User: Here are the two chains.
Target, the biotin carboxyl carrier protein of a Micromonospora acetyl-CoA carboxylase: MVEVEWPEGTPGVAATVPAVPLVEADAGLHYVCAPMVATLYLAPSPGADPFVSEGDHVVPGQQVAILEAMKMMIPVEADRAGEVVKVLVPNATPVEYGERLIALAVSEG
Starting binder, a nanobody: EVQLVESGGGLVQTGDSLRLSCAASGSTEDAFFMAWFRQAPGKQRELVARVYRTGGIDYADFAKVRFTISRDTAKQTVYLQMSSLRPEDTAVYYCAVVDEYGTYWGQGTQVTVSS

This is the structural model for those sequences.
């Protein structure tokens, strides 16, 4: 839906809202995405506290979830510092490659 | 879908205070955060402050001491109280609402701080 070439000073300024693309980082929003088809778990084990909740601050490298694929457990880590603004996928839910898992409001900016 | 109406801008003198308001029409229930940005002539748009759905607040370094963001959830309105204004605060101030569908911007309100 959104036309994008360059955020500021682009053709989008002439006709529409700032030409912010489909890319992440619009207004400081960033998504942690699934790197593969897997089942998402939000806690280290059944009954444990979740790795993160909405309102938590995370740093790069901080584990935020686990993906299970072919009986392998693969940690999901935040790639940016920021606040968790939404956990988009419920626990124990199948996810696809590239699916948005967690939304962050990034701190650097 | 969500429309934002900013108000409260104007021409003021150094040292003055000014309160900006941003009223949202449409639902902001699912918004991740609401925010104020500003863009001075020849500069890139920059974050001033944001308030999260949880009530948490972030300020840019330049705003921490002099500006206060607040939110009236019942009126779907976010405010920016600006104190001790300086000429470098001259900019168009934009309200933003950010949710999983994207970012919604107001048209901006001009703040001009004269010496």
Where does the binder sit?

Reply: On a patch built largely from target strands, with L29, Y31, V85, K86, A103 and A105 near its middle and the loop residues A27, G28 and S107 at its edges. Two acids, E54 and E83, add negative charge. In the starting model, the binder's F32 lies against L29, V85, K86 and A103, while F33 rests on A105 and F37 on A27. Y52 covers E83, V85 and A105, T54 meets E54, V98 meets L29, and R50 hydrogen-bonds to the backbone of A105 and V106. Numbers simply count along each chain, so they aren't a standard antibody scheme. The structures and the binding outcomes discussed here are computed, not measured.

User: Start with position 58 in CDR2. What does D58H do?

Reply: The calculation favors D58H, so H58 joins the incumbent. D58 has no steady contact with the target, whereas H58 rests against the target's S107, and the modelled pose shifts. A likely reason is reach: histidine is larger than aspartate and can cover a surface that D58 leaves open.

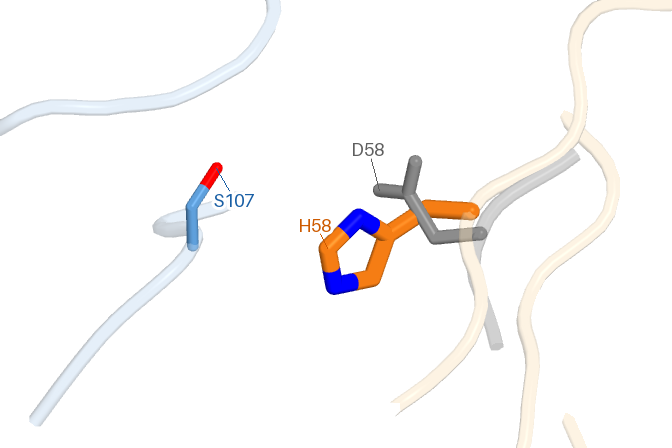
Close-up of D58H, with the old side chain gray, the new one orange and the target's S107 blue. Throughout, dashed lines are the polar contacts of just the one model drawn; a bond that most other predictions lack is treated as absent in the text.

User: Now take R53Q+H58S, two CDR2 mutations together.

Reply: This mutant ranks far worse, and the incumbent stays. Before the change, R53 forms a salt bridge with the target's E54, although it also sits near the like-charged K86, and H58 covers S107. With Q53 and S58, the model no longer settles on a reliable placement. Neutral glutamine can't replace the salt bridge and serine is smaller than histidine, so either change might contribute. The pair doesn't show which matters more.

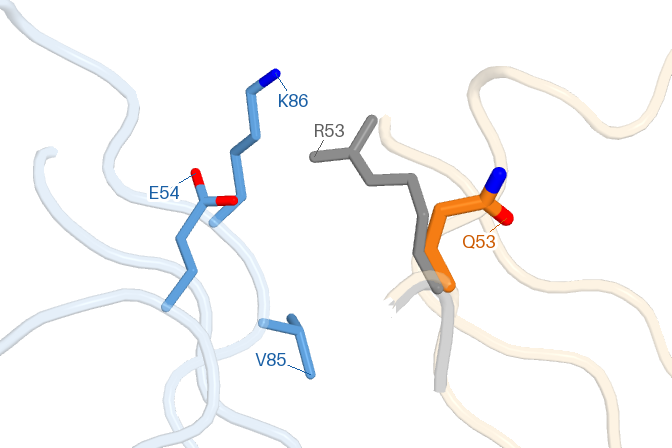
Close-up of R53Q, with the variant laid onto the earlier design's pose beside the target's E54, V85 and K86.

User: What about Y52P, where the tyrosine covers E83, V85 and A105?

Reply: Predicted binding is weaker, so Y52 remains. P52 keeps only a light contact with the target's E83 and loses V85 and A105. F32 picks up Y31 and L88, but that doesn't make up the difference in the ranking. Proline probably offers too little here: it covers less surface than tyrosine and has no polar side-chain group to offer E83.

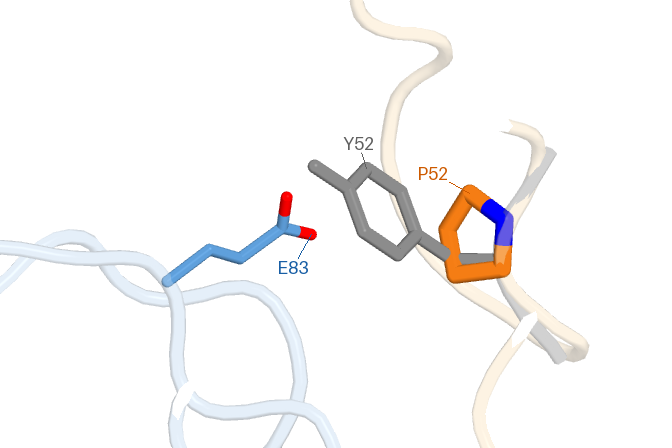
Close-up of Y52P near the target's E83, with the old binder laid onto the new pose.

User: And Y52T at the same position?

Reply: Y52T ranks better than the incumbent and replaces it, so the design now carries T52 and H58. T52 hydrogen-bonds to the target's E83 and still touches E83 and V85, though it gives up A105. The pose shifts too: F33 trades A105 for L29, F37 trades A27 for V23, L47 gains A27, and R53 moves away from K86. Threonine's small, polar side chain seems to suit a spot beside an acid, but the shift may account for part of the gain.

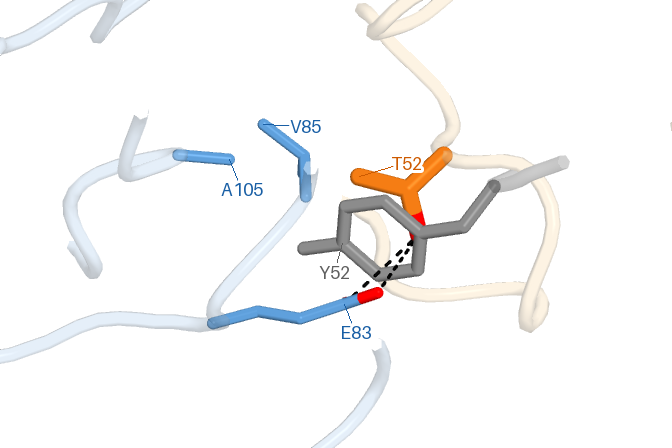
Close-up of Y52T, with the target's E83, V85 and A105.

User: Consider G56Y+T103S, one mutation in CDR2 and one in CDR3.

Reply: The pair is predicted to diminish binding, and the incumbent holds. Y56 gains contact with the target's H57 and E83, where G56 has only a light touch on E83. At the other site, T103 hydrogen-bonds to E24, while S103 merely grazes V23 and E24. The lost hydrogen bond may outweigh the new tyrosine contacts, but the two mutations aren't separated.

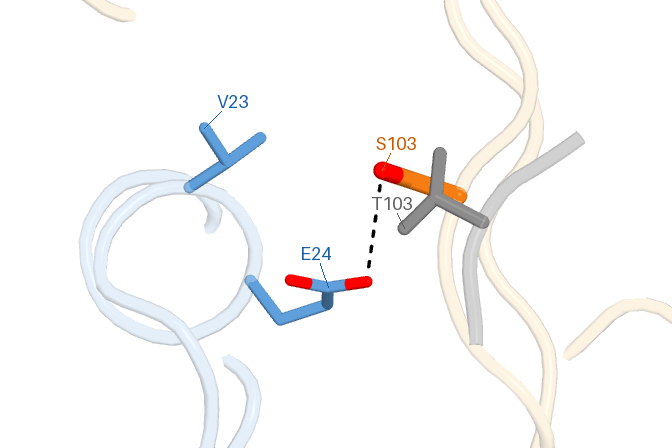
Close-up of T103S beside the target's V23 and E24.

User: Back to position 52: how does T52F fare?

Reply: It is strongly disfavored by the calculation, and T52 stays. F52 actually touches more of the target, reaching E83, V85 and A105, but it loses the hydrogen bond to E83. The neighbors rearrange as well: F33 returns to A105 and F37 to A27, T54 gains E54, and L47 loses A27. The plainest inference is that a greasy ring is a poor partner for a charged glutamate, even when it covers more surface.

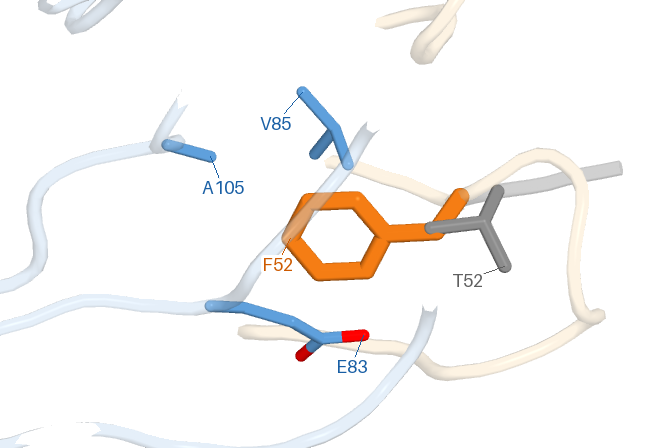
Close-up of T52F near the target's E83, V85 and A105, with the old binder laid onto the new pose.

User: Does T52F+H58E come out any differently?

Reply: No, this mutant also ranks far worse, and the incumbent is unchanged. F52 again covers E83, V85 and A105 without the hydrogen bond to E83. H58 in the incumbent has only a slight contact with the target's E108, and E58 has an equally slight one with S107. V98 gains L29 as the pose shifts. Since T52F alone gives a similarly large drop, it probably accounts for much of this one, and E58 brings no visible rescue.

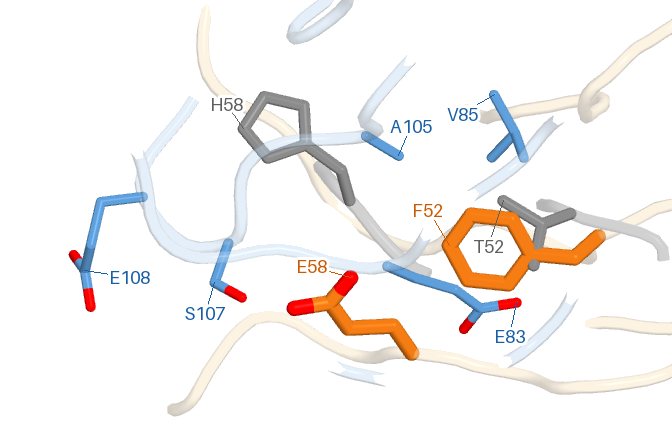
Close-up of T52F+H58E, with the target's E83, V85, A105, S107 and E108.

User: Then H58E with a CDR1 change instead, D30G+H58E?

Reply: Predicted binding is about level with the incumbent, which is kept. D30 only skims the target's K86, and G30 has no steady contact. E58 now rests on S107. In the shifted pose F33 gains G28 and A105 and F37 moves from V23 to A27, while L47 loses A27 and R50 loses its hydrogen bond to the backbone of A27. These gains and losses may roughly cancel, though the pair can't reveal each mutation's own effect.

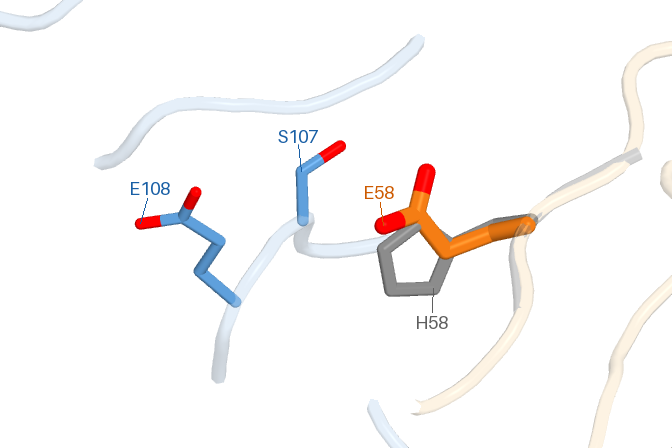
Close-up of H58E near the target's S107 and E108, with the old binder laid onto the new pose.

User: What does T103N do in CDR3?

Reply: T103N ranks worse, and T103 is retained. The threonine's hydrogen bond to the target's E24 disappears, leaving N103 with a faint contact to A27. Around it, F33 gains G28 and A105, F37 swaps V23 for D26, L47 loses A27, and R50 loses its hydrogen bond to the A27 backbone. Much of that rearrangement also appears in D30G+H58E without a penalty, so the lost E24 bond is a reasonable suspect. Asparagine is polar too, so polarity alone is evidently not enough.

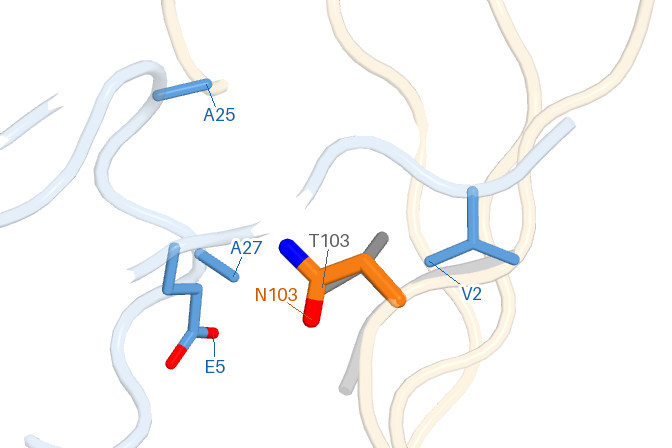
Close-up of T103N, with the old binder laid onto the new pose and the target's V2, E5, A25 and A27 drawn.

User: How about F32Y+T52F?

Reply: The modelled interaction gets much weaker, and the incumbent stands. F32 in the incumbent touches the target's L29, Y31, V85, K86 and A103; Y32 keeps L29, V85 and K86 but loses Y31 and A103. F52 again lacks the hydrogen bond to E83, though R50 gains one to the backbone of A105. T52F is already costly by itself, so this result says little about whether tyrosine suits position 32.

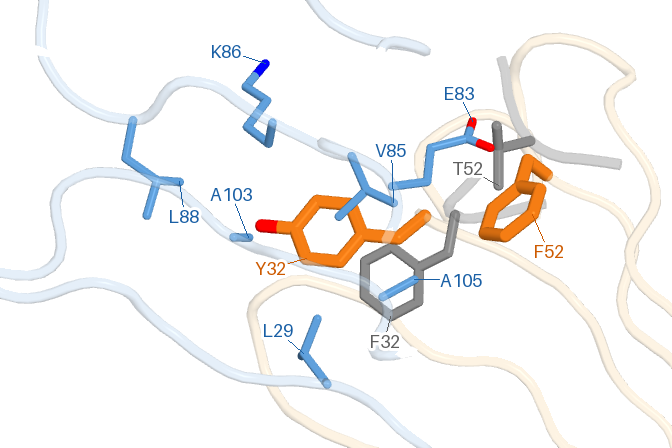
Close-up of F32Y+T52F among the target's L29, E83, V85, K86, L88, A103 and A105.

User: Position 32 by itself, then: F32I?

Reply: F32I is predicted to diminish binding severely, so F32 stays. The phenylalanine spans five target residues, L29, Y31, V85, K86 and A103, while the isoleucine mutant gives no trustworthy pose from which to read contacts. Isoleucine is greasy but smaller and has no aromatic ring, which suggests that this site needs a broad, flat side chain as well as a hydrophobic one.

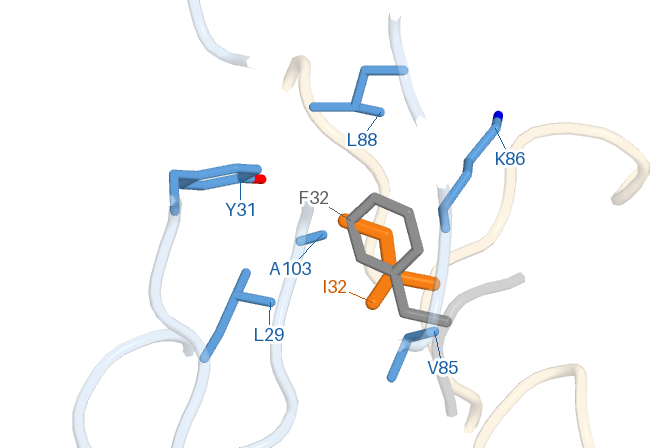
Close-up of F32I, with the target's L29, Y31, V85, K86, L88 and A103.

User: And V98A in CDR3, which trims a side chain?

Reply: The ranking hardly moves, and V98 is kept. V98 leans on the target's E24 in the incumbent, whereas A98 has only a passing contact with L29. F33 gains G28 and A105 and F37 takes up A27, while F37 loses V23, L47 loses A27, and R50 loses its hydrogen bond to the A27 backbone. The valine's extra bulk seems to contribute little in this pose.

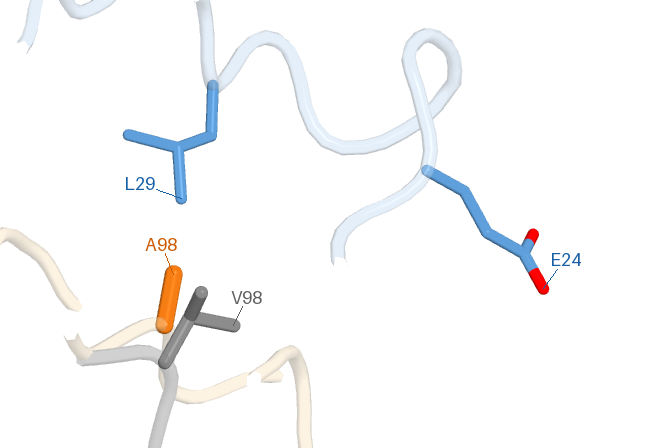
Close-up of V98A beside the target's E24 and L29.

User: What if isoleucine at 32 comes with a serine at 56, as F32I+G56S?

Reply: Binding is again predicted to be far weaker, and the incumbent remains. As with F32I alone, the model finds no dependable placement, so the contacts of I32 and S56 can't be read. Losing the aromatic ring at 32 is enough to expect a large drop. G56 has only a light contact with the target's E83 beforehand, and the effect of S56 itself stays unknown.

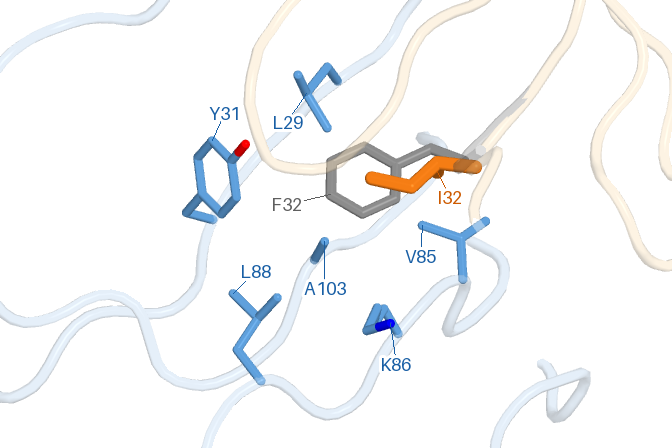
Close-up of F32I, with the variant laid onto the earlier design's pose beside the target's L29, Y31, V85, K86, L88 and A103.

User: Try two tryptophans, F32W+R53W.

Reply: This mutant is predicted to boost binding and becomes the incumbent, which now carries W32, T52, W53 and H58. W32 keeps all five of F32's target contacts and adds L88. W53 gives up the arginine's salt bridge with E54, but it lies against E54 and hydrogen-bonds to the backbone of V85. F33 gains A105, F37 moves from V23 to A27, L47 loses A27, and R50's hydrogen bond switches from the A27 backbone to that of A105. The larger aromatic surfaces plausibly help, but this pair alone doesn't divide the credit.

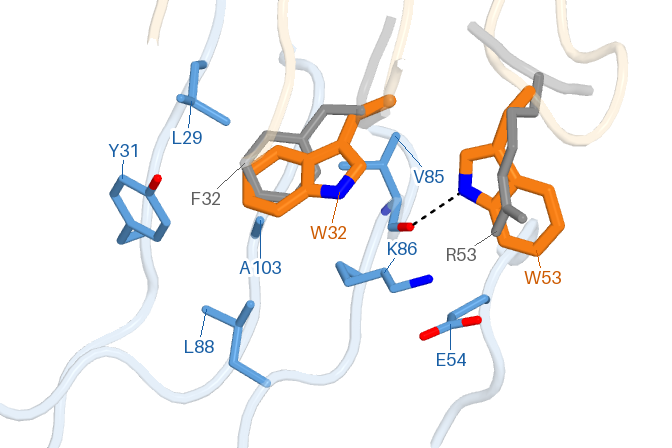
Close-up of F32W+R53W, with the target's L29, Y31, E54, V85, K86, L88 and A103.

User: With that background, what does F33M+V98I do?

Reply: It ranks far worse, so F33 and V98 stay. M33 still touches the target's L29 and A105 but loses A27, while I98 moves from L29 to A27. W53 gains K86, and the framework residue W105 loses A27. Methionine lacks phenylalanine's ring, which may matter, but these modest contact changes don't fully explain so large a drop, and the two mutations aren't separated.

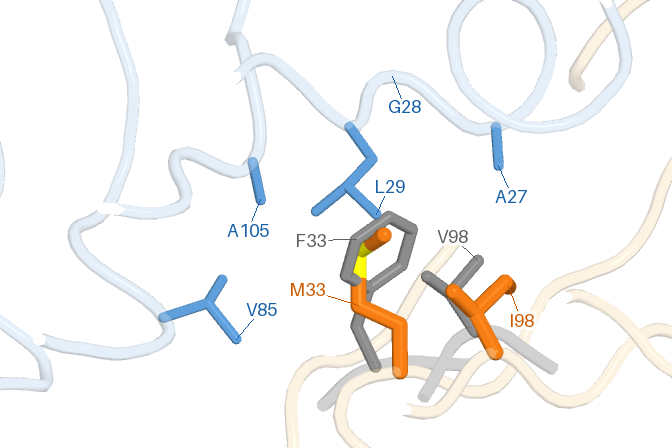
Close-up of F33M+V98I, with the target's A27, G28, L29, V85 and A105.

User: And T103Y, a much bigger side chain in CDR3?

Reply: The calculation strongly disfavors T103Y, and T103 remains. In this incumbent T103 has just a slight contact with the target's A27. Y103 reaches L29, but F33 loses A27. The added bulk may crowd its surroundings, so a new contact doesn't guarantee a better interface.

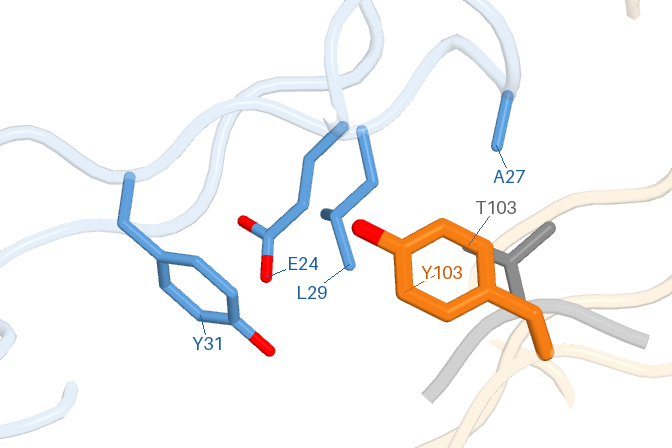
Close-up of T103Y, with the target's E24, A27, L29 and Y31.

User: What happens if only one tryptophan is reversed, with W32F?

Reply: Predicted binding is weaker, and W32 is kept. F32 retains the target's L29, Y31, V85, K86 and A103 but loses L88. F33 gives up A105 and R50 its hydrogen bond to the A105 backbone; F37 exchanges A27 for V23, and L47 gains D26 and A27. This isolates position 32: with W53 present, tryptophan is preferred to phenylalanine, probably for its larger aromatic surface.

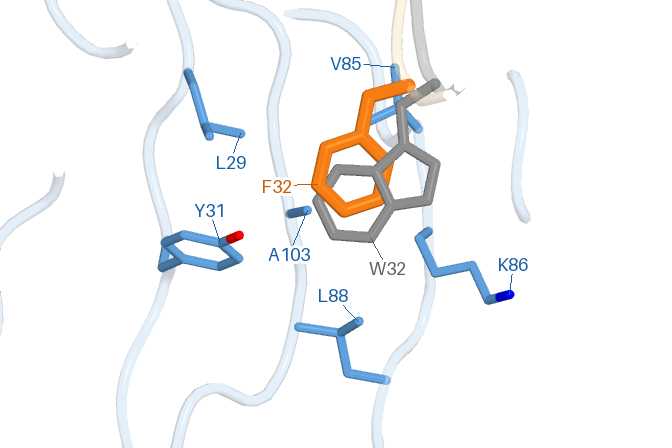
Close-up of W32F, with the target's L29, Y31, V85, K86, L88 and A103.

User: Finally, F33Y?

Reply: It is neither clearly better nor clearly worse, so the incumbent keeps F33. Y33 hydrogen-bonds to the backbone of the target's A27, G28 and L29 and still touches A27 and A105, but it loses F33's packing against L29. The new polar contacts may simply offset that loss.

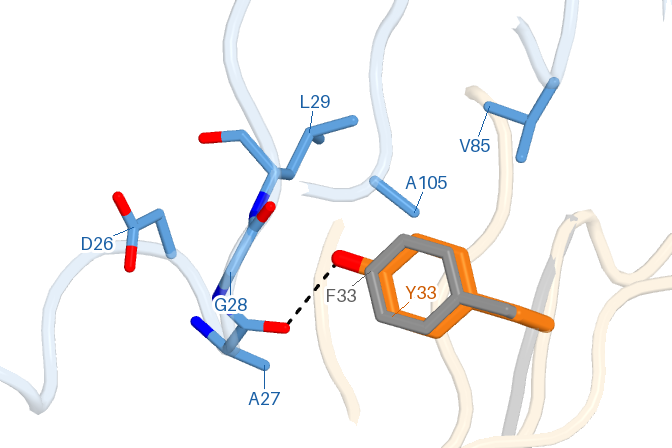
Close-up of F33Y, with the target's D26, A27, G28, L29, V85 and A105.

User: So which design is best overall, and what does this target want from a binder?

Reply: The best is the incumbent with F32W, Y52T, R53W and D58H, which is predicted to bind far better than the start.
Best design: EVQLVESGGGLVQTGDSLRLSCAASGSTEDAWFMAWFRQAPGKQRELVARVTWTGGIHYADFAKVRFTISRDTAKQTVYLQMSSLRPEDTAVYYCAVVDEYGTYWGQGTQVTVSS

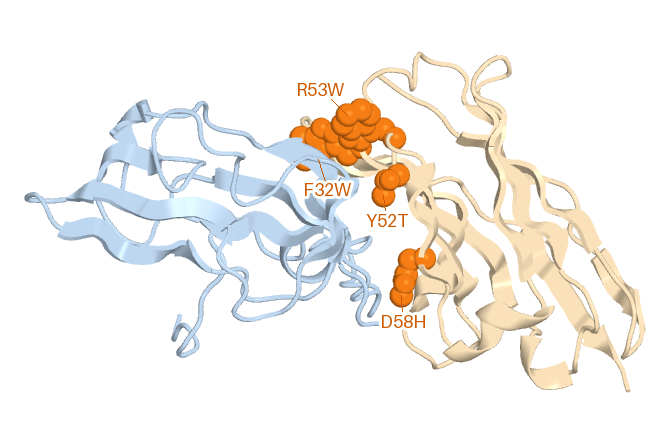
The whole final complex, with the target pale blue, the binder pale orange and the side chains that differ from the start as orange spheres.

The predictions favor a large aromatic at binder position 32, set against the target's L29, Y31, V85, K86, L88 and A103. Tryptophan beats phenylalanine there, and isoleucine fares very badly. Position 33 accepts phenylalanine or tyrosine about equally; methionine looks risky, though it was only modelled alongside V98I.

At position 52, beside the target's E83, the predictions favor a compact side chain that can hydrogen-bond. Threonine outranks tyrosine, proline ranks below tyrosine, and phenylalanine is costly despite its wider contact. Position 53 can use tryptophan over E54 and the V85 backbone, but that mutation was only modelled together with F32W, so its own share is uncertain.

Histidine is preferred to aspartate at position 58, near S107. Glutamate may serve there too, though it held level only alongside D30G. R50 is worth keeping for its modelled hydrogen bonds to the backbone of A105 and V106, although no mutation tests it.

In CDR3, threonine is the safest choice at 103: asparagine and tyrosine both rank worse, and serine does so in a pair. Position 98 looks more tolerant, since alanine was about level with valine in an earlier incumbent. Above all, avoid losing the broad ring at 32 or putting a purely greasy one beside E83. More contact isn't automatically better; the side chain also has to suit the chemistry of what it touches.